Researcher: The target is the thiamine biosynthesis protein ThiS from Alphaproteobacteria.

Target sequence: MTLISTLGIVVHLLINGKDHDDLPDGLTVATLIAHLGLPERKIAVERNREVVPKSAYAETVLETNDVLEIIHFIGGG

Starting minibinder: GEEEPLEIDIDEVARELLAHAGETVVVPVDASPRLATRYAKLIAKAVRKDPKFADAQAAAHERDGRWRLIFQTEKGNVATLILPPKGAPQ

The predicted pose of the binder on its target:
Amino acid sequence: MTLISTLGIVVHLLINGKDHDDLPDGLTVATLIAHLGLPERKIAVERNREVVPKSAYAETVLETNDVLEIIHFIGGG
Amino acid sequence: GEEEPLEIDIDEVARELLAHAGETVVVPVDASPRLATRYAKLIAKAVRKDPKFADAQAAAHERDGRWRLIFQTEKGNVATLILPPKGAPQ
């Protein structure tokens, strides 16, 4: 039983269909994108099936079990 | 590539998306992956006719058997178009 580790600061996210379990507590969309090394200008982000506006990236706090889709724009390279 | 006939009015859908910026618009059409990508490109081109959205870009991805087309600008104005996959049960 790993109850103590369940109560810790581990945030679980499903990103593009893959589990990510070792993420820092308190991530926003903006800090997640930076953590993943992604260029904000080349992507769209959906959180729980809703598009996150770029103006909301810094204020959107991610919660455990959030489902994210990070999609690169077509034709942008 | 081969092109299928278009089932939707591209300019009408673009106007609908612009009228509902930040919302989800559902268009009930049968779409294959190739057709969904083609719709994304054509609709983005139509959206760019509006000077407020001249920098609009499109993303397309498939989830839960449905195609989601996302249109976004630098200002963060966004619309999502949902197309059912061709022949998929819903």
């Amino acid at each position: 039983m790993t109850l103590i580790s369940t109560l810790g600061i581990v945030v679980h996210l499903l990103i593009n269909g893959k589990d990510h379990d070792d993420l820092p507590d308190g991530l926003t969309v903006a800090t997640l994108i930076a953590h993943l090394g992604l260029p904000e200008r080349k992507i769209a982000v959906e959180r729980n099936r809703e598009v996150v506006p770029k103006s909301a990236y810094a204020e959107t706090v991610l919660e455990t079990n959030d489902v994210l889709e990070i999609i690169h724009f077509i034709g942008g390279g | 590539g081969e092109e299928e006939p278009l089932e939707i009015d591209i300019d009408e859908v673009a106007r609908e998306l612009l009228a509902h910026a930040g919302e989800t618009v559902v268009v009930p059409v049968d779409a294959s992956p190739r057709l969904a990508t083609r719709y994304a490109k054509l609709i983005a081109k139509a959206v760019r006719k509006d000077p407020k959205f001249a920098d609009a870009q499109a993303a397309a991805h498939e989830r839960d058997g449905r195609w989601r087309l996302i249109f976004q600008t630098e200002k963060g104005n966004v619309a999502t178009l949902i197309l059912p996959p061709k022949g998929a049960p819903q």

None of these binders has been made or tested, so all structures and binding effects are predictions.

The first candidate is Q72E. Binder Q72, on strand 3, rests against target K54 and F73. What does a negative charge do there?

Modeller: It is predicted to impair binding severely, and no reliable bound arrangement emerges. A nearby lysine may not repay the cost of partly burying a carboxylate, at least in this background. The starting sequence remains the working design.

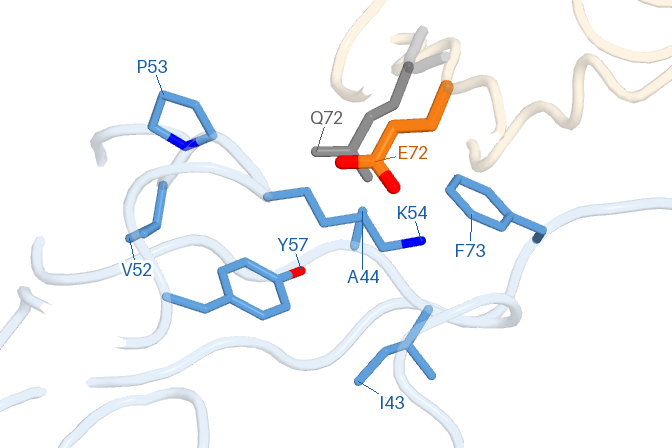
Q72E near target K54 and F73, with the old side chain gray, the new one orange and target residues blue. Only one of the repeated predictions is pictured each time, with dashes for its possible hydrogen bonds; the text goes by what most predictions agree on, which may be fewer bonds.

Researcher: What about A40Y, H61Y and R68N? Binder A40 grazes target I74, H61 hydrogen-bonds to target E46 and touches E69 and I71, and binder R68 forms a salt bridge with E46.

Modeller: This candidate ranks far lower, with no dependable placement on the target. The tyrosines might crowd the interface, but the mutations cannot be judged separately here.

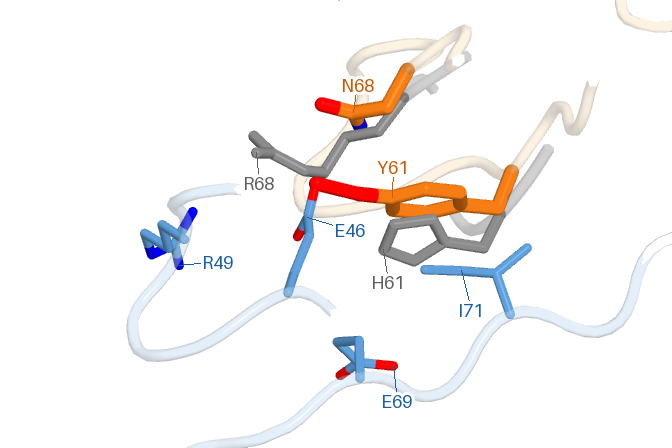
H61Y and R68N beside target E46, R49, E69 and I71.

Researcher: Next is A58I. Binder A58, on strand 2, shares a backbone hydrogen bond with target I74.

Modeller: Predicted binding is greatly reduced, and the complex becomes uncertain. A backbone bond needs the chains close together, which a larger side chain may make awkward.

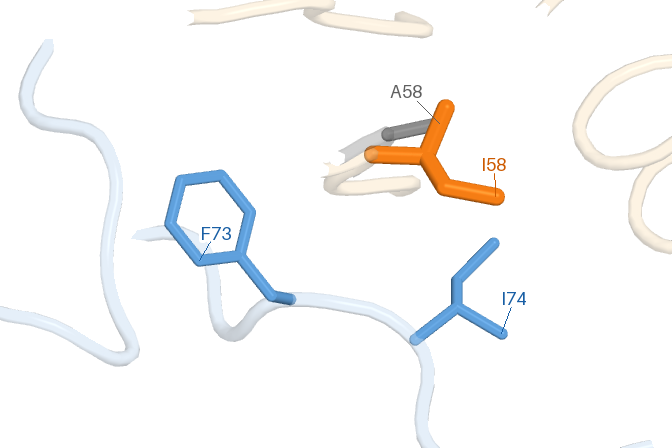
A58I beside target F73 and I74.

Researcher: How do A40V, Q57F and R63K fare? Binder A40 lightly touches target I74, Q57 lies against target F73, and R63 meets target R49 and E69.

Modeller: They are predicted to diminish binding sharply. Phenylalanine could in principle stack with target F73, but there is no trustworthy structure to show that or to single out a cause.

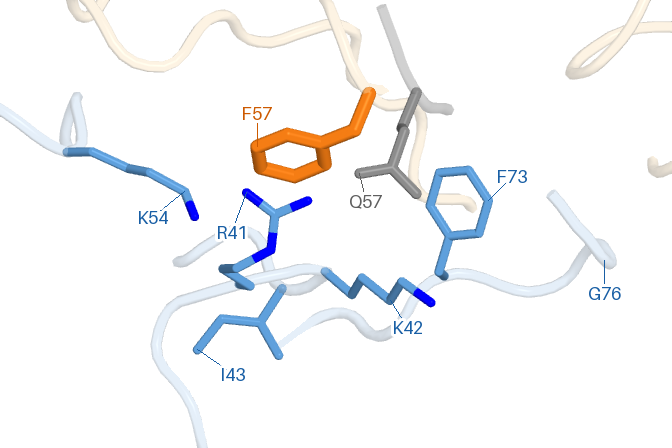
Q57F with target R41, K54 and F73.

Researcher: And R68N alone? It replaces the strand 3 arginine that pairs with target E46.

Modeller: It is predicted to boost binding greatly and becomes the working design. Binder N68 has no steady target contact, but Q72 gains a hydrogen bond to the backbone of target K54. Perhaps the shorter side chain lets the sheet settle better, outweighing the lost salt bridge. This also points to A40Y, H61Y or both as the earlier trouble.

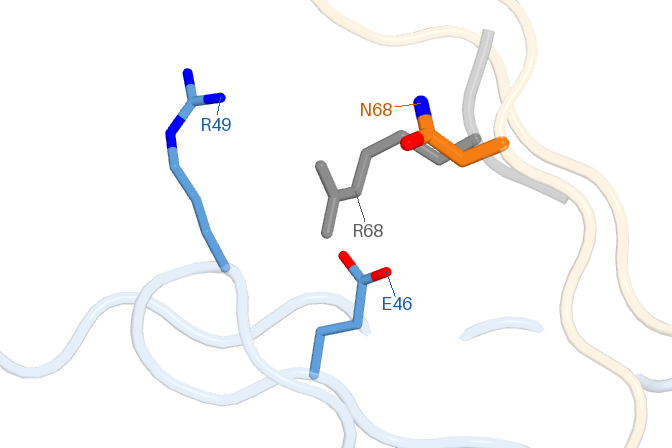
R68N near target E46 and R49.

Researcher: Then come Q72D, T73E and V78W. Binder Q72 has that hydrogen bond and contacts target K54 and F73, T73 brushes K54, and binder V78, on strand 4, sits against target V51 and P53.

Modeller: The combination ranks much lower and has no convincing docked position. Aspartate may be too short for the backbone bond, or tryptophan too large for valine's place.

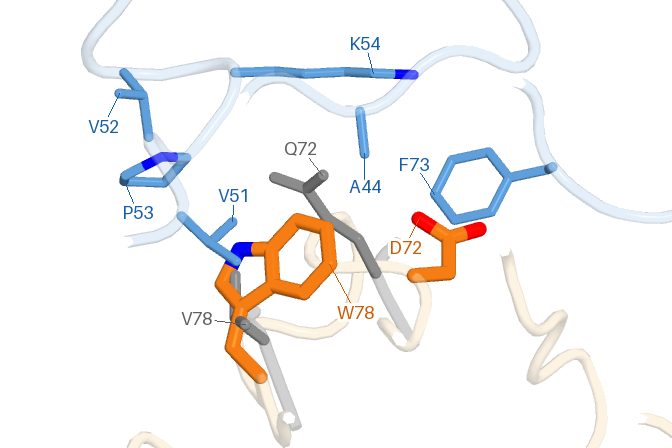
Q72D and V78W with target V51, P53, K54 and F73.

Researcher: What does Q57E do, where the binder's glutamine lies against target F73?

Modeller: Predicted binding is strongly reduced. The glutamate still touches F73, so the contacts do not explain the drop. A charge may be harder to accommodate beside that ring than a neutral amide.

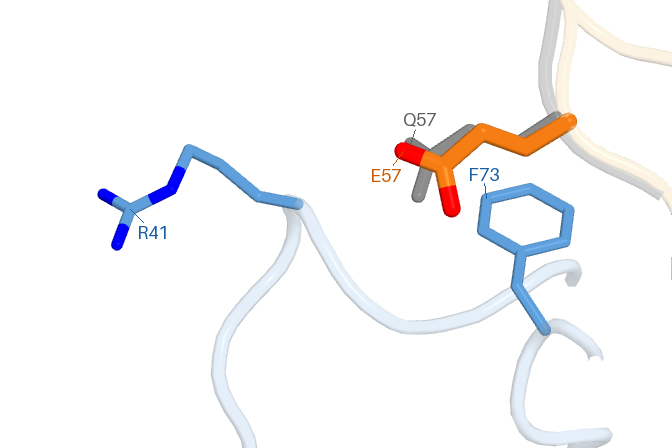
Q57E beside target R41 and F73.

Researcher: Consider Q57F, A58W and V78L. Binder Q57 touches target F73, A58 bonds to the backbone of target I74, and V78 meets target V51 and P53.

Modeller: These are predicted to impair binding heavily, leaving the binding mode unresolved. Every replacement is larger, so crowding is plausible, though its source is unclear.

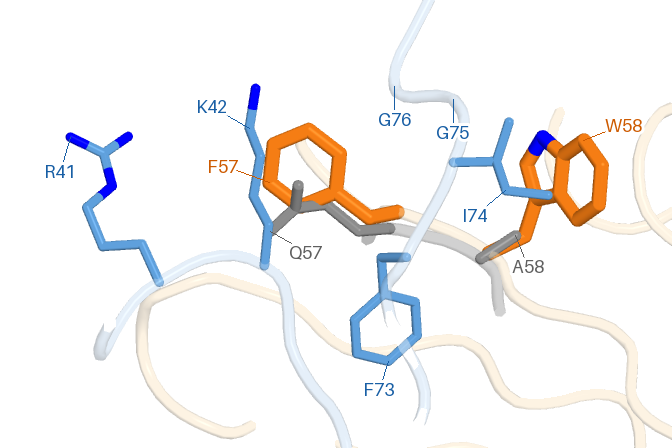
Q57F and A58W near target F73, I74 and G75.

Researcher: Next are E62K, Q72E and E74D. Binder E62 has no steady target contact. Q72 bonds to the backbone of target K54 and touches K54 and F73, while binder E74, in a loop, only skims target R41 and K54.

Modeller: This candidate is predicted to improve binding and becomes the working design. Binder E72 keeps glutamine's contacts and adds a salt bridge with target K54. Binder D74 forms one with target R41, whose backbone gains a hydrogen bond from binder Q57. The new K62 makes no lasting contact. Matching acids to this basic patch probably helps, but no single mutation can take the credit. Since Q72E alone ranks far lower in the starting design, its effect seems to depend on the surrounding sequence.

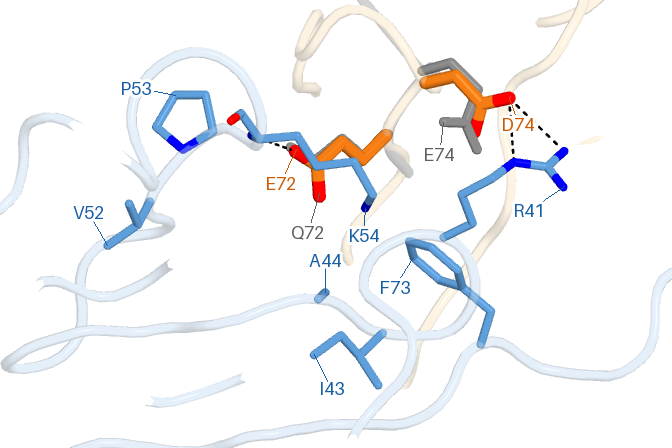
Q72E and E74D with target R41, K54 and F73.

Researcher: What about H61I, D64G and N68R? Binder H61 hydrogen-bonds to target E46 and touches E69 and I71. Binder D64 forms a salt bridge with target R49, and N68 just reaches target E46.

Modeller: Predicted binding is much reduced, with no well-defined complex. Isoleucine cannot make histidine's hydrogen bond and glycine cannot pair with arginine, though any of the mutations could contribute.

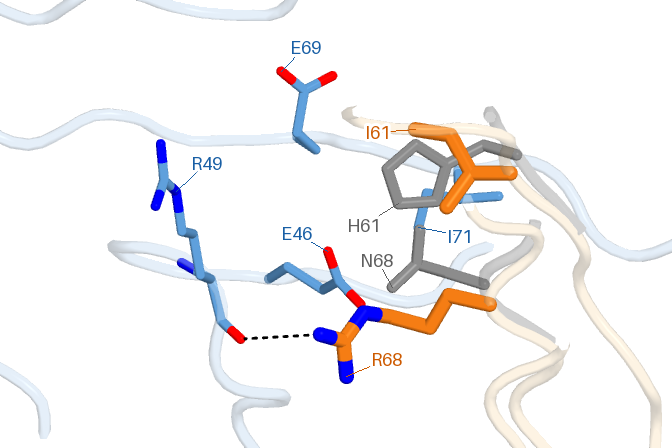
H61I and N68R near target E46, R49, E69 and I71.

Researcher: How does T37I fare? Binder T37, on helix 2, leans against target I74.

Modeller: It ranks far lower. Isoleucine still meets I74, so the contacts offer no clear reason. A more hydrophobic side chain is not automatically favored beside a hydrophobic partner.

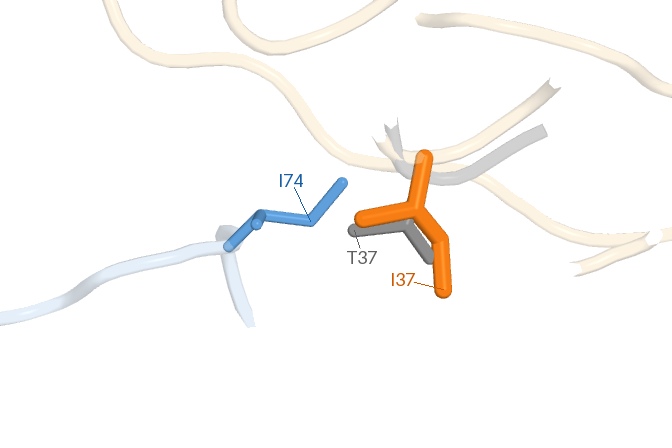
T37I beside target I74.

Researcher: And N68R by itself, where the binder's asparagine makes only glancing contact with target E46?

Modeller: It is predicted to diminish binding greatly. The salt bridge with E46 returns, but target R41 loses both its backbone hydrogen bond with binder Q57 and its salt bridge with binder D74. Arginine here seems to shift the binder, gaining a local ion pair at the expense of contacts elsewhere.

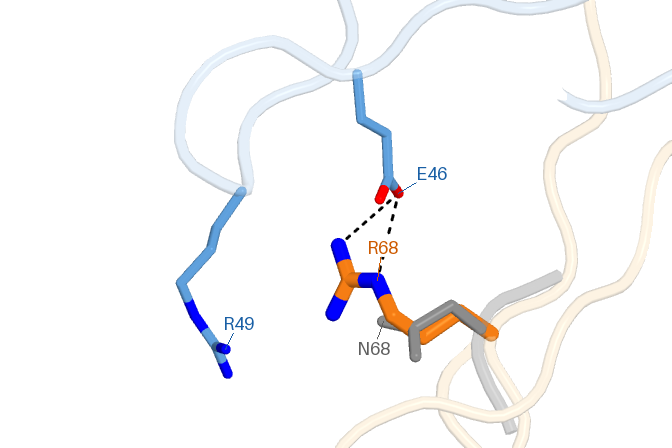
N68R near target E46 and R49.

Researcher: Now I70W, E72Y and K75W. Binder I70, on strand 3, covers target A44, E46 and V51. Binder E72 engages the charge and backbone of target K54 and touches F73, while binder K75 grazes target S55.

Modeller: The candidate ranks much lower, and its position on the target is uncertain. Large rings may not fit this face, and tyrosine gives up the charge that pairs with K54.

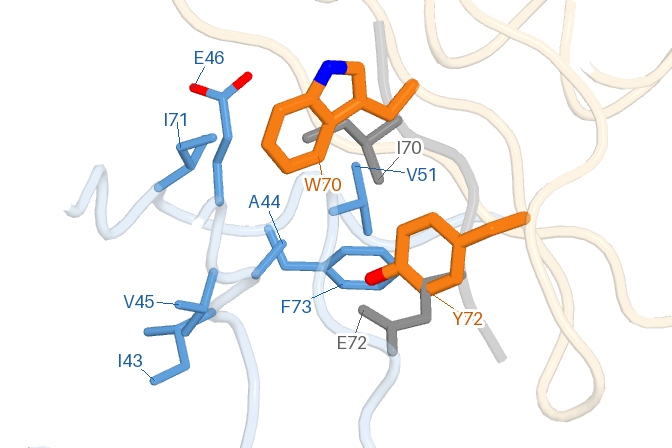
I70W and E72Y with target A44, E46, V51 and F73.

Researcher: What happens with A60E? Binder A60, on strand 2, has only faint contact with target I71 and I74.

Modeller: Predicted binding is sharply reduced, without a credible bound structure. The mutation probably pushes a longer, charged side chain toward hydrophobic residues that cannot satisfy it.

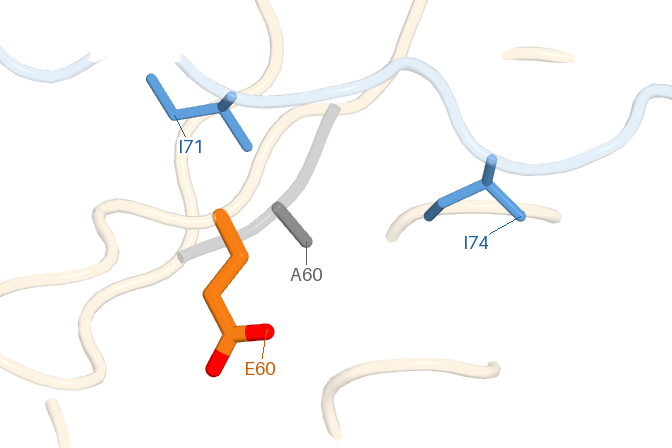
A60E laid onto the earlier design's pose, with target I71 and I74.

Researcher: Take K41L, A58F and K75L. Binder K41, on helix 2, rests on target I74, A58 bonds to that residue's backbone, and K75 brushes target S55.

Modeller: Together they are predicted to impair binding severely, and no reliable complex forms. Bulk at binder position 58 is a suspect, given A58I, but losing the lysines may matter too.

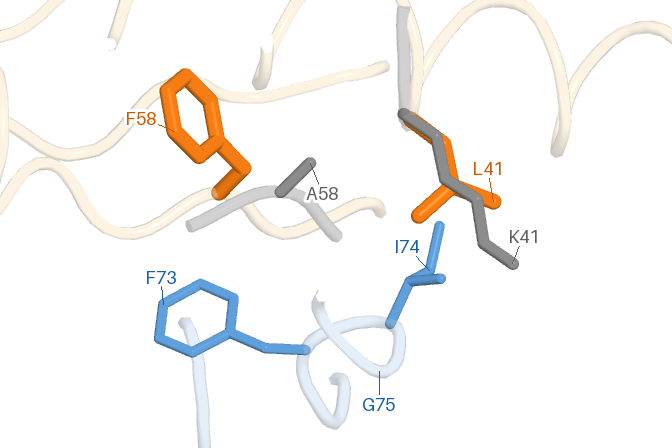
K41L and A58F laid onto the earlier design's pose, with target F73, I74 and G75.

Researcher: What of K41R, Q57R and I70L? Binder K41 contacts target I74, Q57 touches target F73 and bonds to the backbone of target R41, and I70 covers target A44, E46 and V51.

Modeller: This set ranks far lower, with the docking left in doubt. Arginine at binder position 57 could repel target R41, and leucine's different branching could spoil the fit, but neither effect is isolated.

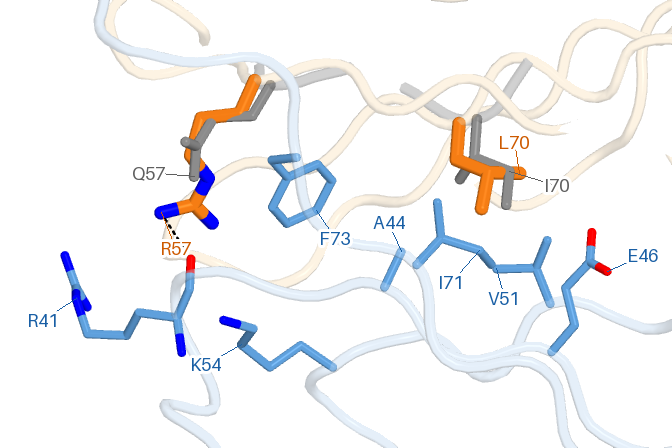
I70L and Q57R with target R41, A44, V51 and F73.

Researcher: And A58W alone, at the binder alanine whose backbone pairs with target I74?

Modeller: Predicted binding is greatly reduced. Tryptophan keeps the backbone bond and lies against target I74 and G75. However, binder T37 and K41 lose I74, binder A59 loses target I71, and binder R66 comes close to the like charge of target R49. The ring appears to displace the surrounding interface.

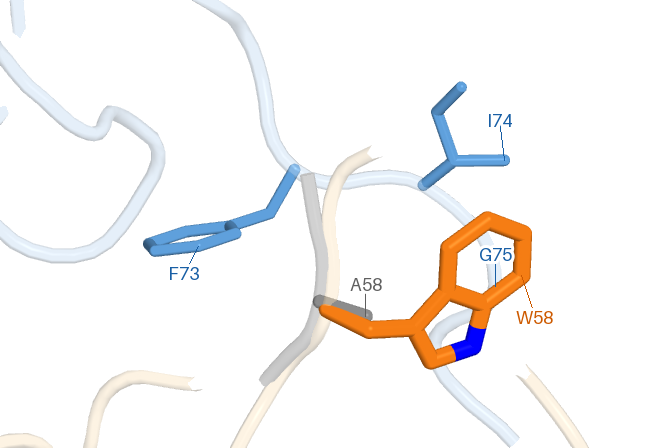
A58W beside target F73, I74 and G75.

Researcher: How about D64G alone? Binder D64 reaches from a loop to form a salt bridge with target R49.

Modeller: It is predicted to diminish binding strongly, and the binder has no clear placement. The lost charge pair is a likely cause, though glycine may also loosen the loop.

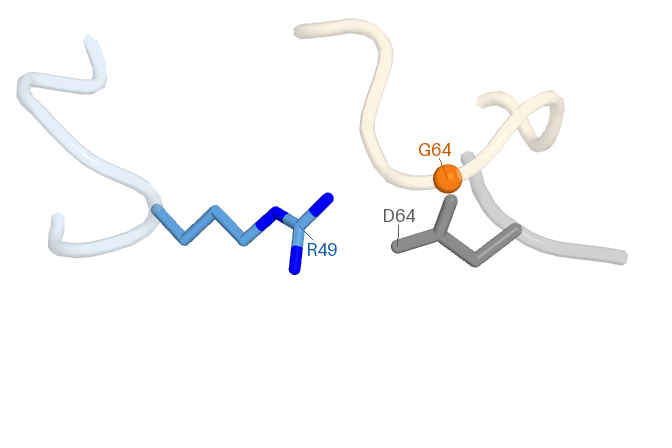
D64G laid onto the earlier design's pose, with target R49.

Researcher: What does Q57Y do? Binder Q57 touches target F73 and hydrogen-bonds to the backbone of target R41.

Modeller: It ranks much lower. Tyrosine contacts target F73 and G77, but the hydrogen bond is gone. Together with Q57E, this suggests that a neutral amide suits the site better than a ring or an acid.

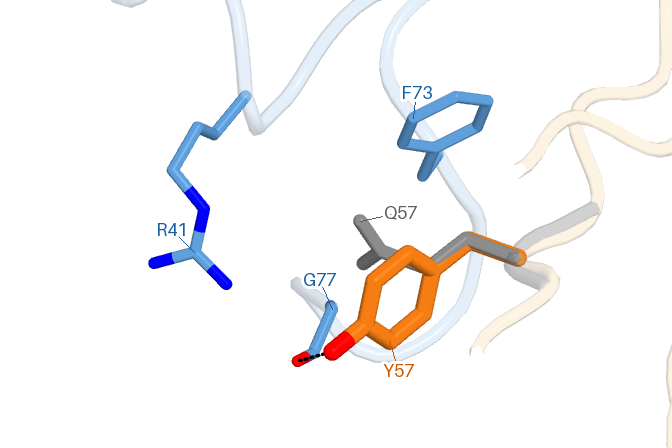
Q57Y with target R41, F73 and G77.

Researcher: Which design is best overall?

Modeller: The working design carrying E62K, R68N, Q72E and E74D. It ranks far higher than the start, and its interface is predicted with confidence.

Final sequence: GEEEPLEIDIDEVARELLAHAGETVVVPVDASPRLATRYAKLIAKAVRKDPKFADAQAAAHKRDGRWNLIFETDKGNVATLILPPKGAPQ

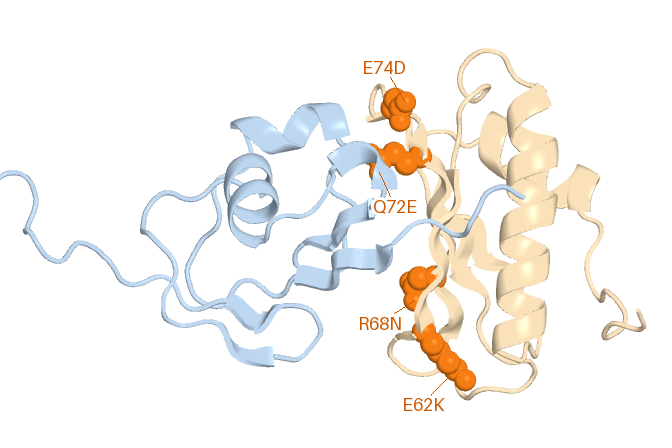
The whole final complex, with the target pale blue, the binder pale orange and side chains that differ from the start as orange spheres.

Researcher: So what does this target want from a binder?

Modeller: The predictions favor a closely fitting sheet with charged partners around it. Binder position 58 does best as alanine, pairing its backbone with target I74 and leaving room for binder T37 and K41 to reach that residue. The small binder A59 meets target I71 and F73, while the branched, hydrophobic I70 and V78 cover the patch around target A44, V51 and P53.

Among polar contacts, they favor a neutral amide at binder 57 for the backbone of target R41, and acids at binder 64, 72 and 74 facing target R49, K54 and R41 respectively. The support for binder E72 and D74 comes only from a combination of mutations, made with N68 already present. Binder H61 supplies a hydrogen bond to target E46, though it is never changed alone.

They disfavor arginine at binder 68 despite its salt bridge, along with bulk at 58, glutamate at 57 or 60, tyrosine at 57, isoleucine at 37 and glycine at 64. An added contact is expected to help only if the rest of the interface stays in place.